# Nanobody variants against PurS

The target is the bacterial phosphoribosylformylglycinamidine synthase subunit PurS.

Target sequence: MSQYRIEVRVKPRPGLLDPQGKAIHHSLNSLGWEGVNDVSVGKAIYIDIDADSADAALETVEVMCRKLLANPVTEDFEVSVIDETEQTSS

Starting nanobody, numbered sequentially along the chain: QLQLVESGGGLVQAGGSLRLSCTASGSAWAMGWFRQGPGKEREFVATIYTSGKSAYYVDSVKGRFTISRDNAKNTLYLQMNSLKSEDTAVYYCAATFKKGMYVYDYWGKGTRVTVSS

A model of the two together, with the target as the first chain:
């Protein structure tokens, strides 16, 4: 069994309402970056989890995304293992 | 590439049961069932991962439907109990090799389930 550090990126789906992205886009244009065509804002969630393997960790976190971490109507998720710390046993 | 063939659909009375099968030409990271009712958008029903232990169901079928997979046979199952008229739909088998993503990029042609009163 090892500890895995998992990164979950949760993003709004294209074409859906994203008020923070819209506000940032407007501000960037106002500050002179008029070539910016779109802005979208997501979040990164970091989870340290014990699991028997990287695949087991991913399966578990994908279920967490479906149940809680992402709104299945408005958001997409992307999950990756970004670190592993092997636990010492005797 | 990955080919998915559903079977097991049919006409059943409300309260009855059906078992859907989906035979795959190979193994996948996640397999699942989607359905599309008359005049409705396709909706998620259930998914199961390679281990056969991690599964997730939409709330409307939880407790009534059971998803399972037989990795030796590359076959996905959906046991549907206590069927309601709202469960009437074309059921699609879906799969992906892409880990960590909310995507299903291989689809079967579907099997029709009709629940009558």
């Amino acid at each position: 069994m090892s500890q895995y550090r998992i990164e979950v990126r949760v993003k709004p789906r294209p074409g859906l309402l994203d008020p923070q992205g819209k506000a940032i886009h407007h501000s960037l244009n106002s500050l002179g970056w008029e070539g910016v065509n779109d802005v979208s804002v997501g979040k990164a969630i970091y989870i340290d989890i014990d699991a028997d393997s990287a695949d087991a960790a991913l399966e578990t976190v994908e279920v967490m995304c479906r149940k809680l971490l992402a709104n299945p109507v408005t958001e997409d998720f992307e999950v990756s293992v970004i670190d592993e710390t092997e636990q010492t046993s005797s | 590439q990955l080919q998915l063939v559903e079977s097991g659909g049919g006409l059943v009375q409300a309260g009855g049961s059906l078992r859907l099968s989906c035979t795959a030409s190979g193994s996948a990271w996640a397999m699942g069932w989607f359905r599309q009712g008359p005049g409705k958008e396709r909706e998620f029903v259930a998914t199961i991962y390679t281990s056969g232990k991690s599964a997730y169901y939409v709330d409307s079928v939880k407790g009534r439907f059971t998803i399972s997979r037989d990795n030796a046979k590359n076959t996905l199952y959906l046991q549907m109990n206590s069927l309601k008229s709202e469960d009437t739909a074309v059921y699609y088998c879906a799969a992906t090799f892409k880990k960590g993503m909310y995507v299903y990029d291989y689809w079967g042609k579907g099997t029709r389930v009709t629940v009558s009163s």

All structures and binding outcomes here are computed predictions, with no affinity measurements to support them.

## Binder positions 100 and 102 beside the target strand

In trial 1, Gly100→Ile comes out far behind the starting design in the prediction. The binder's Gly100 uses its backbone to hydrogen bond with target Glu62, on a helix, and with the backbone of Val79, on a strand. The variant cannot be placed reliably on the target, which suggests that a branched side chain obstructs this close approach.

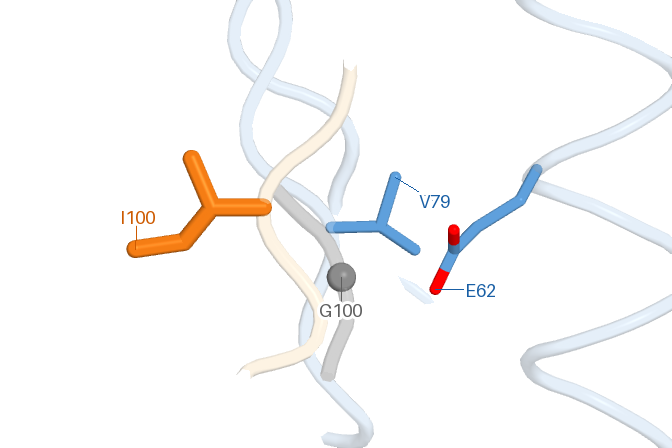
Gly100→Ile overlaid on the parent pose, with the old residue in gray, the new side chain in orange and target Glu62 and Val79 in blue. Dashes in these pictures mark polar contacts in a single prediction; the description keeps to bonds found in a majority of the models.

Trial 2, Gly100→Ala/Tyr102→Leu, also underperforms heavily in silico. In the parent sequence, the best design so far, Tyr102 rests against target Arg13, Arg66 and Phe77. No dependable binding mode emerges for the variant, and the effect of adding a methyl group at 100 cannot be separated from that of losing the ring at 102.

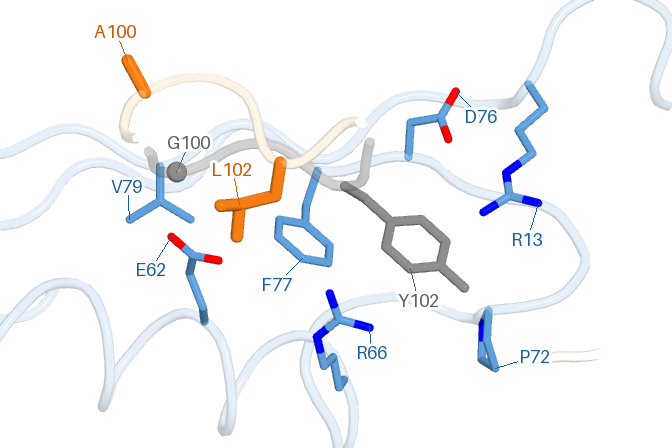
Gly100→Ala/Tyr102→Leu overlaid on the parent pose near target Arg13, Glu62, Arg66, Phe77 and Val79.

## Binder positions 49, 55 and 56 along the target helix

Tyr49→Glu/Ala55→Thr is predicted to be harmful in trial 3. Binder Tyr49 lies against target Glu59, Glu62 and Val63 and hydrogen bonds to Glu62 and Arg66, while binder Ala55 only grazes Val63. The variant's placement is uncertain. Repulsion between the new carboxylate and the target's glutamates is plausible, but this trial isolates neither mutation.

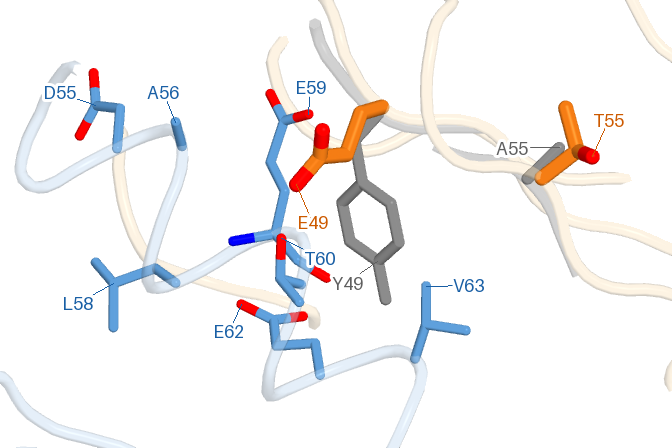
Tyr49→Glu/Ala55→Thr overlaid on the parent pose near target Glu59, Glu62 and Val63.

Trial 4 tests Tyr49→His, which comes out behind in the prediction and yields no well-defined complex. Histidine is aromatic and polar but shorter than tyrosine, so it may be unable to reach target Glu62 and Arg66 together.

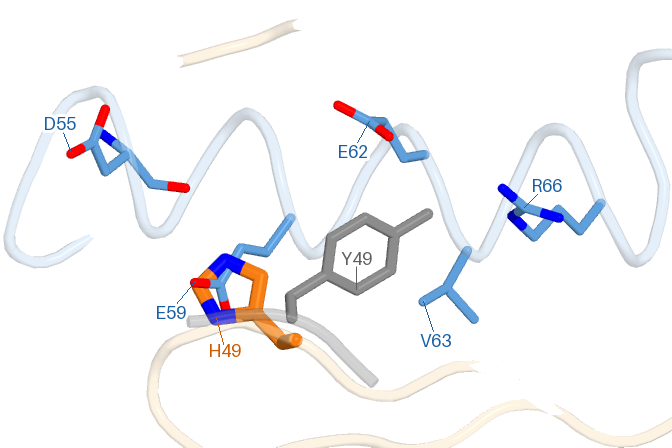
Tyr49→His overlaid on the parent pose near target Glu59, Glu62, Val63 and Arg66.

With Tyr56→Trp, trial 5 underperforms in silico. Binder Tyr56 leans on target Arg66 and Lys67 and hydrogen bonds to the Arg66 backbone. The variant has no trustworthy pose, so the missing hydroxyl and the larger ring remain only possible causes.

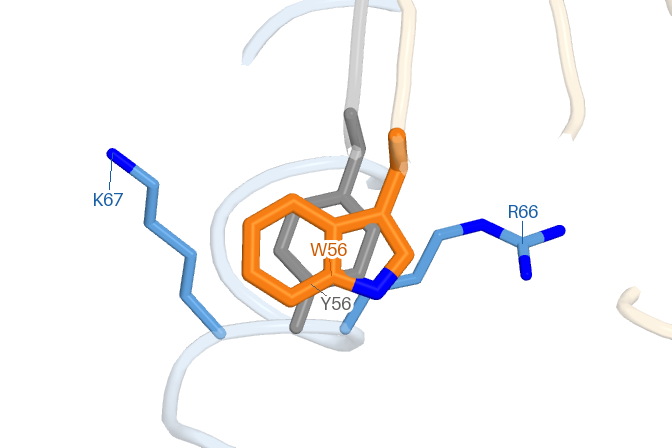
Tyr56→Trp beside target Arg66 and Lys67.

In trial 6, Ala55→Thr alone comes out ahead in the prediction and enters the parent sequence. Threonine, like alanine, only brushes target Val63, so the contacts do not explain the gain. The result does point to Tyr49→Glu as the likely liability in trial 3.

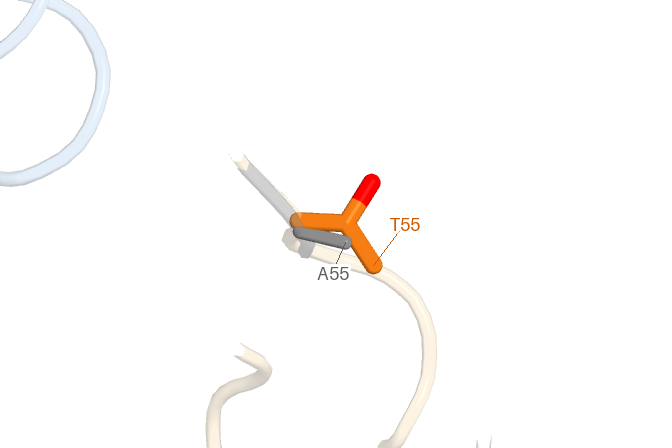
Ala55→Thr, with no target residue near enough to draw.

Trial 7 repeats Tyr49→His, now alongside Thr55, and it is predicted to be very harmful. Tyrosine's contacts along the target helix again give way to an unresolved pose. Both backgrounds therefore favor tyrosine over the smaller ring.

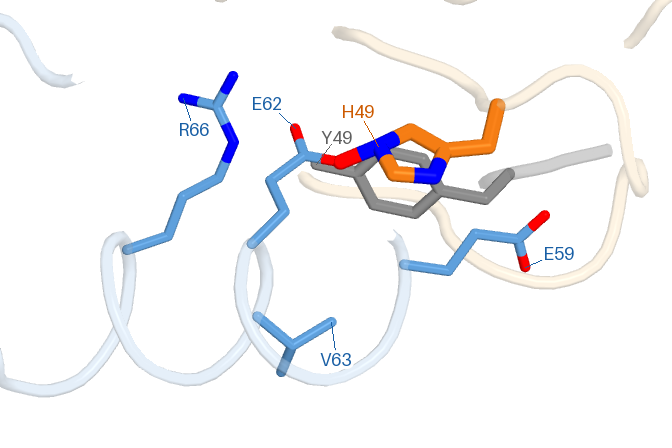
Tyr49→His beside target Glu59, Glu62, Val63 and Arg66.

## The binder loops around positions 54 and 100

Tyr102→Arg outperforms the parent sequence in silico in trial 8 and is carried forward. Arginine keeps the packing against target Phe77 but loses tyrosine's packing against Arg13 and Arg66, and it brings a positive charge close to Arg66. These changes offer no clear reason for the improvement, although the position evidently does not require an aromatic ring.

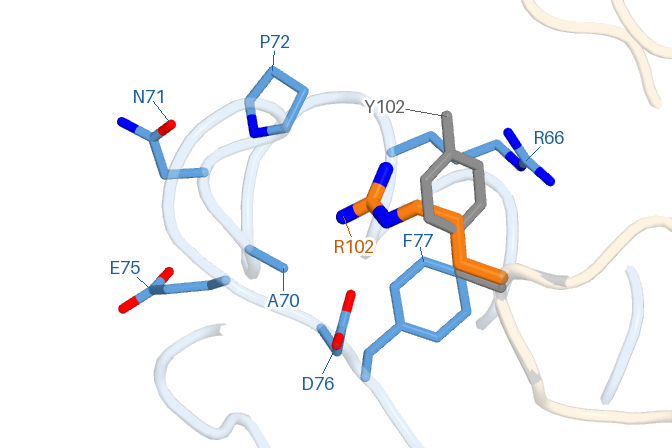
Tyr102→Arg among target Arg66, Pro72, Glu75, Asp76 and Phe77.

In trial 9, Lys99→Leu falls far behind in the prediction. Binder Lys99 forms a salt bridge with target Asp55 and lies against Leu58. Leucine could supply nonpolar surface but cannot pair with the aspartate, which may be why the variant finds no convincing placement.

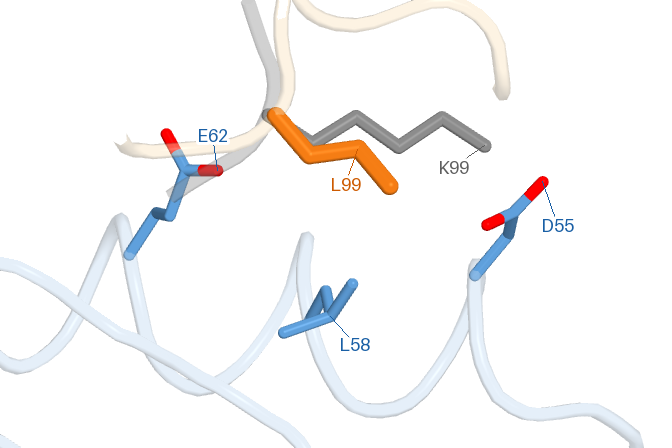
Lys99→Leu overlaid on the parent pose near target Asp55, Leu58 and Glu62.

Trial 10, Ser54→Arg, is predicted to be strongly harmful. Binder Ser54 touches target Glu59 and hydrogen bonds to it. Arginine makes a salt bridge with Glu59, hydrogen bonds to Thr60 and packs against both. These apparently favorable contacts do not account for the loss; confining a long, flexible side chain here may carry a cost.

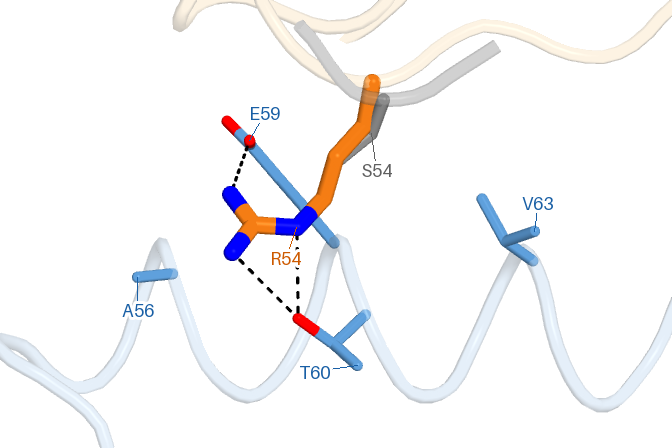
Ser54→Arg beside target Ala56, Glu59, Thr60 and Val63.

Gly100→Asp underperforms by a wide margin in silico in trial 11. Whereas glycine's backbone bonds to target Glu62 and Val79, the variant has no reliable pose. Repulsion from Glu62 may contribute, but lack of room for a side chain would also fit the isoleucine and alanine variants.

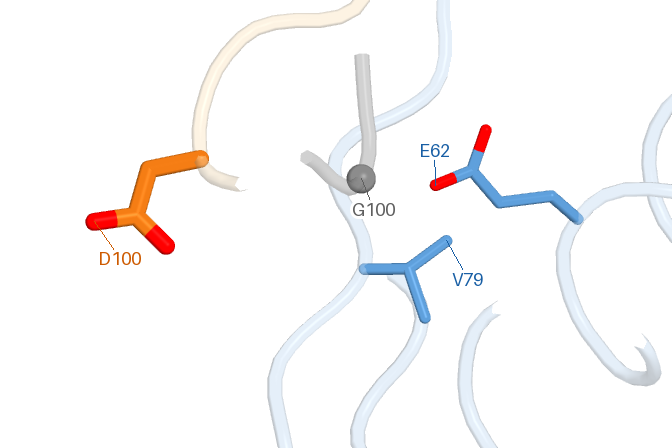
Gly100→Asp overlaid on the parent pose near target Glu62 and Val79.

In trial 12, Ser54→Asn is predicted to be harmless but no better, so the parent sequence keeps serine. Asparagine preserves the hydrogen bond and packing with target Glu59 and also reaches Val63. Taken with trial 10, this suggests that the position suits compact, neutral polar residues.

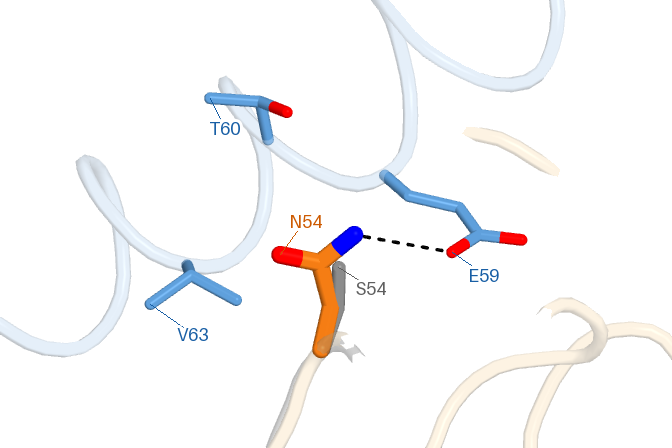
Ser54→Asn beside target Glu59, Thr60 and Val63.

## The interface rim and the acidic face of the helix

Trial 13, Thr50→Ile, is predicted to be helpful, and the mutation is retained. Either residue makes only glancing contact with target Glu59. Elsewhere, binder Arg102 gains a hydrogen bond to the backbone of target Glu75, so the benefit may be indirect, perhaps through how the binder's loops settle.

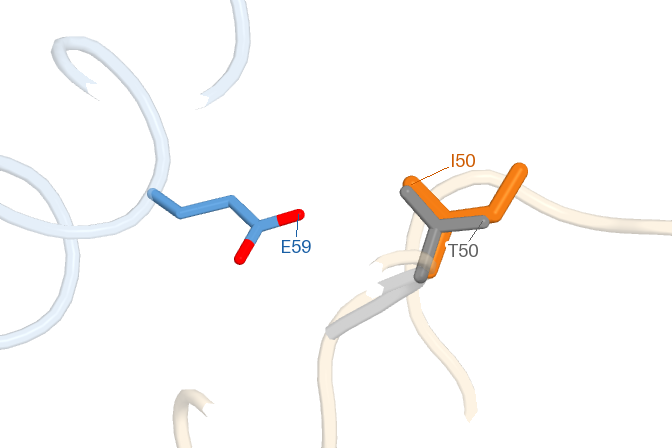
Thr50→Ile beside target Glu59.

With Trp29→Lys, trial 14 comes out far behind in the prediction. Binder Trp29 covers target Asp55, Leu58, Glu59 and Glu62 and hydrogen bonds to Glu62. Lysine holds no lasting contact despite its complementary charge, implying that the broad indole ring matters more.

The binder also shifts. Its Arg42, Phe44 and Tyr56 gain contacts with target Arg13, Arg66 and Val63, respectively, while Arg66 loses its packing with binder Thr47 and its hydrogen bonds with Tyr49 and Tyr56.

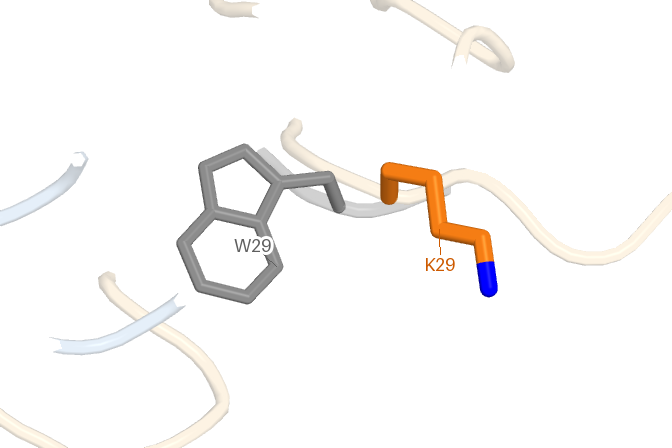
Trp29→Lys, with the parent binder overlaid on the new pose and no target residue near enough to draw.

In trial 15, Phe97→Thr/Val103→Asp outperforms in silico, and both mutations join the parent sequence. Position 97 has no persistent target contact before or after. Val103 has none either, and its replacement sits near the like-charged target Asp76.

Meanwhile, binder Arg102 no longer holds its charge close to that of target Arg66. It gains packing against Arg13, a hydrogen bond from its own backbone to Arg66 and another to the backbone of Pro72. This rearrangement may underlie the gain, but neither mutation can be credited alone.

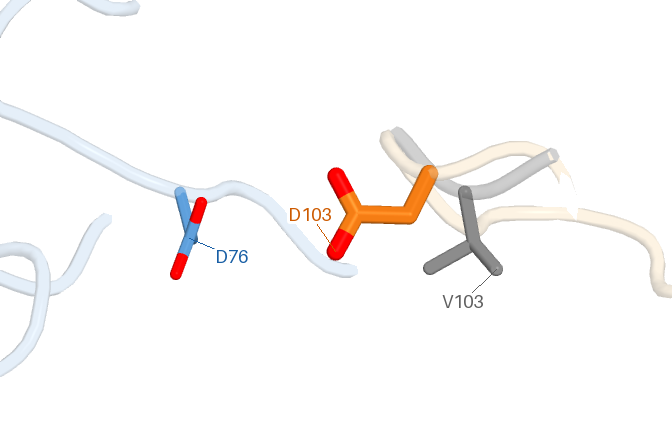
Val103→Asp beside target Asp76.

Lys99→Tyr is predicted to be severely harmful in trial 16. Tyrosine still meets target Leu58, but the Asp55 salt bridge disappears, as does the contact between binder Met101 and target Glu78. Together with the leucine variant, this suggests that packing cannot replace the positive charge.

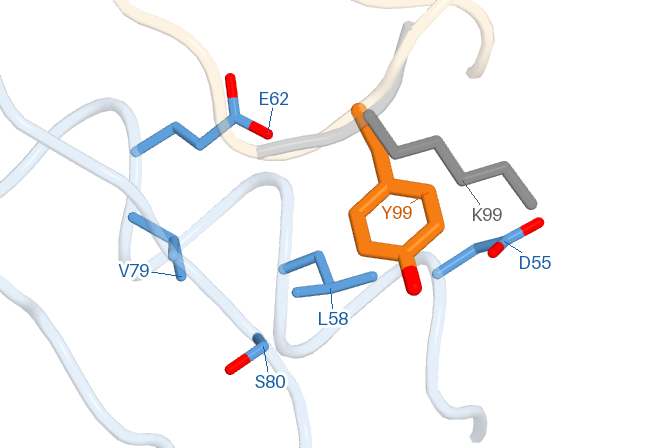
Lys99→Tyr among target Asp55, Leu58, Glu62 and Val79.

Trial 17, Tyr49→Val, ends far behind in the prediction, without a dependable pose. Valine probably cannot span the target helix from Glu59 to Arg66, and its side chain cannot hydrogen bond. Every replacement tried here is consistent with a need for tyrosine's combination of ring, length and hydroxyl.

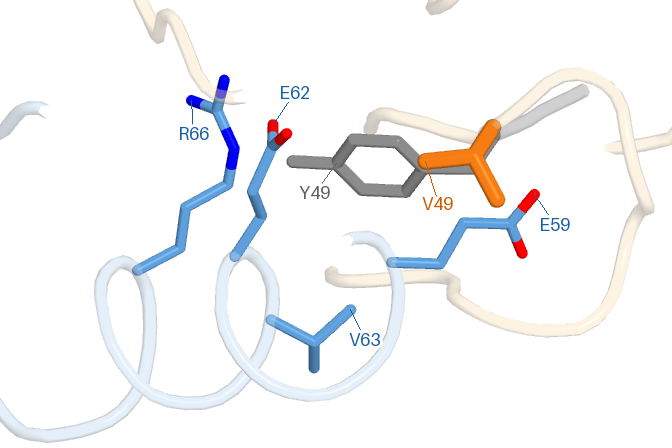
Tyr49→Val overlaid on the parent pose near target Glu59, Glu62, Val63 and Arg66.

## The whole interface

The best design is that of trial 15. It carries Thr50→Ile/Ala55→Thr/Phe97→Thr/Tyr102→Arg/Val103→Asp and comes out far ahead of the start in the prediction, with a confidently modelled interface.

Best sequence: QLQLVESGGGLVQAGGSLRLSCTASGSAWAMGWFRQGPGKEREFVATIYISGKSTYYVDSVKGRFTISRDNAKNTLYLQMNSLKSEDTAVYYCAATTKKGMRDYDYWGKGTRVTVSS

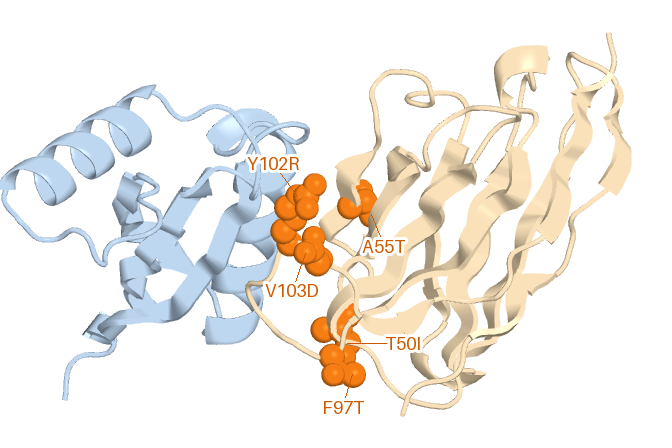
The whole complex, with the target in pale blue, the binder in pale orange and the side chains that differ from the start as orange spheres.

Along the PurS helix, the predictions favor aromatic binder residues: Trp29 over target Asp55 to Glu62, Tyr49 linking Glu62 and Arg66, and Tyr56 against Arg66 and Lys67. They also favor a positive lysine at binder position 99, opposite target Asp55, and a compact serine or asparagine at 54, which joins binder Ser51 in hydrogen bonding to target Glu59.

Beside the target strand, the preferred binder residues are glycine at 100, for backbone pairing with Val79, and arginine at 102, which in the best design rests on target Phe77 and forms a salt bridge with Asp76. At the rim, Ile50, Thr55 and the Thr97/Asp103 pair are favored despite little direct contact.

The predictions argue against adding a side chain at 100, removing the charge at 99, placing arginine at 54, or exchanging the aromatics at 29, 49 and 56 for the alternatives tried.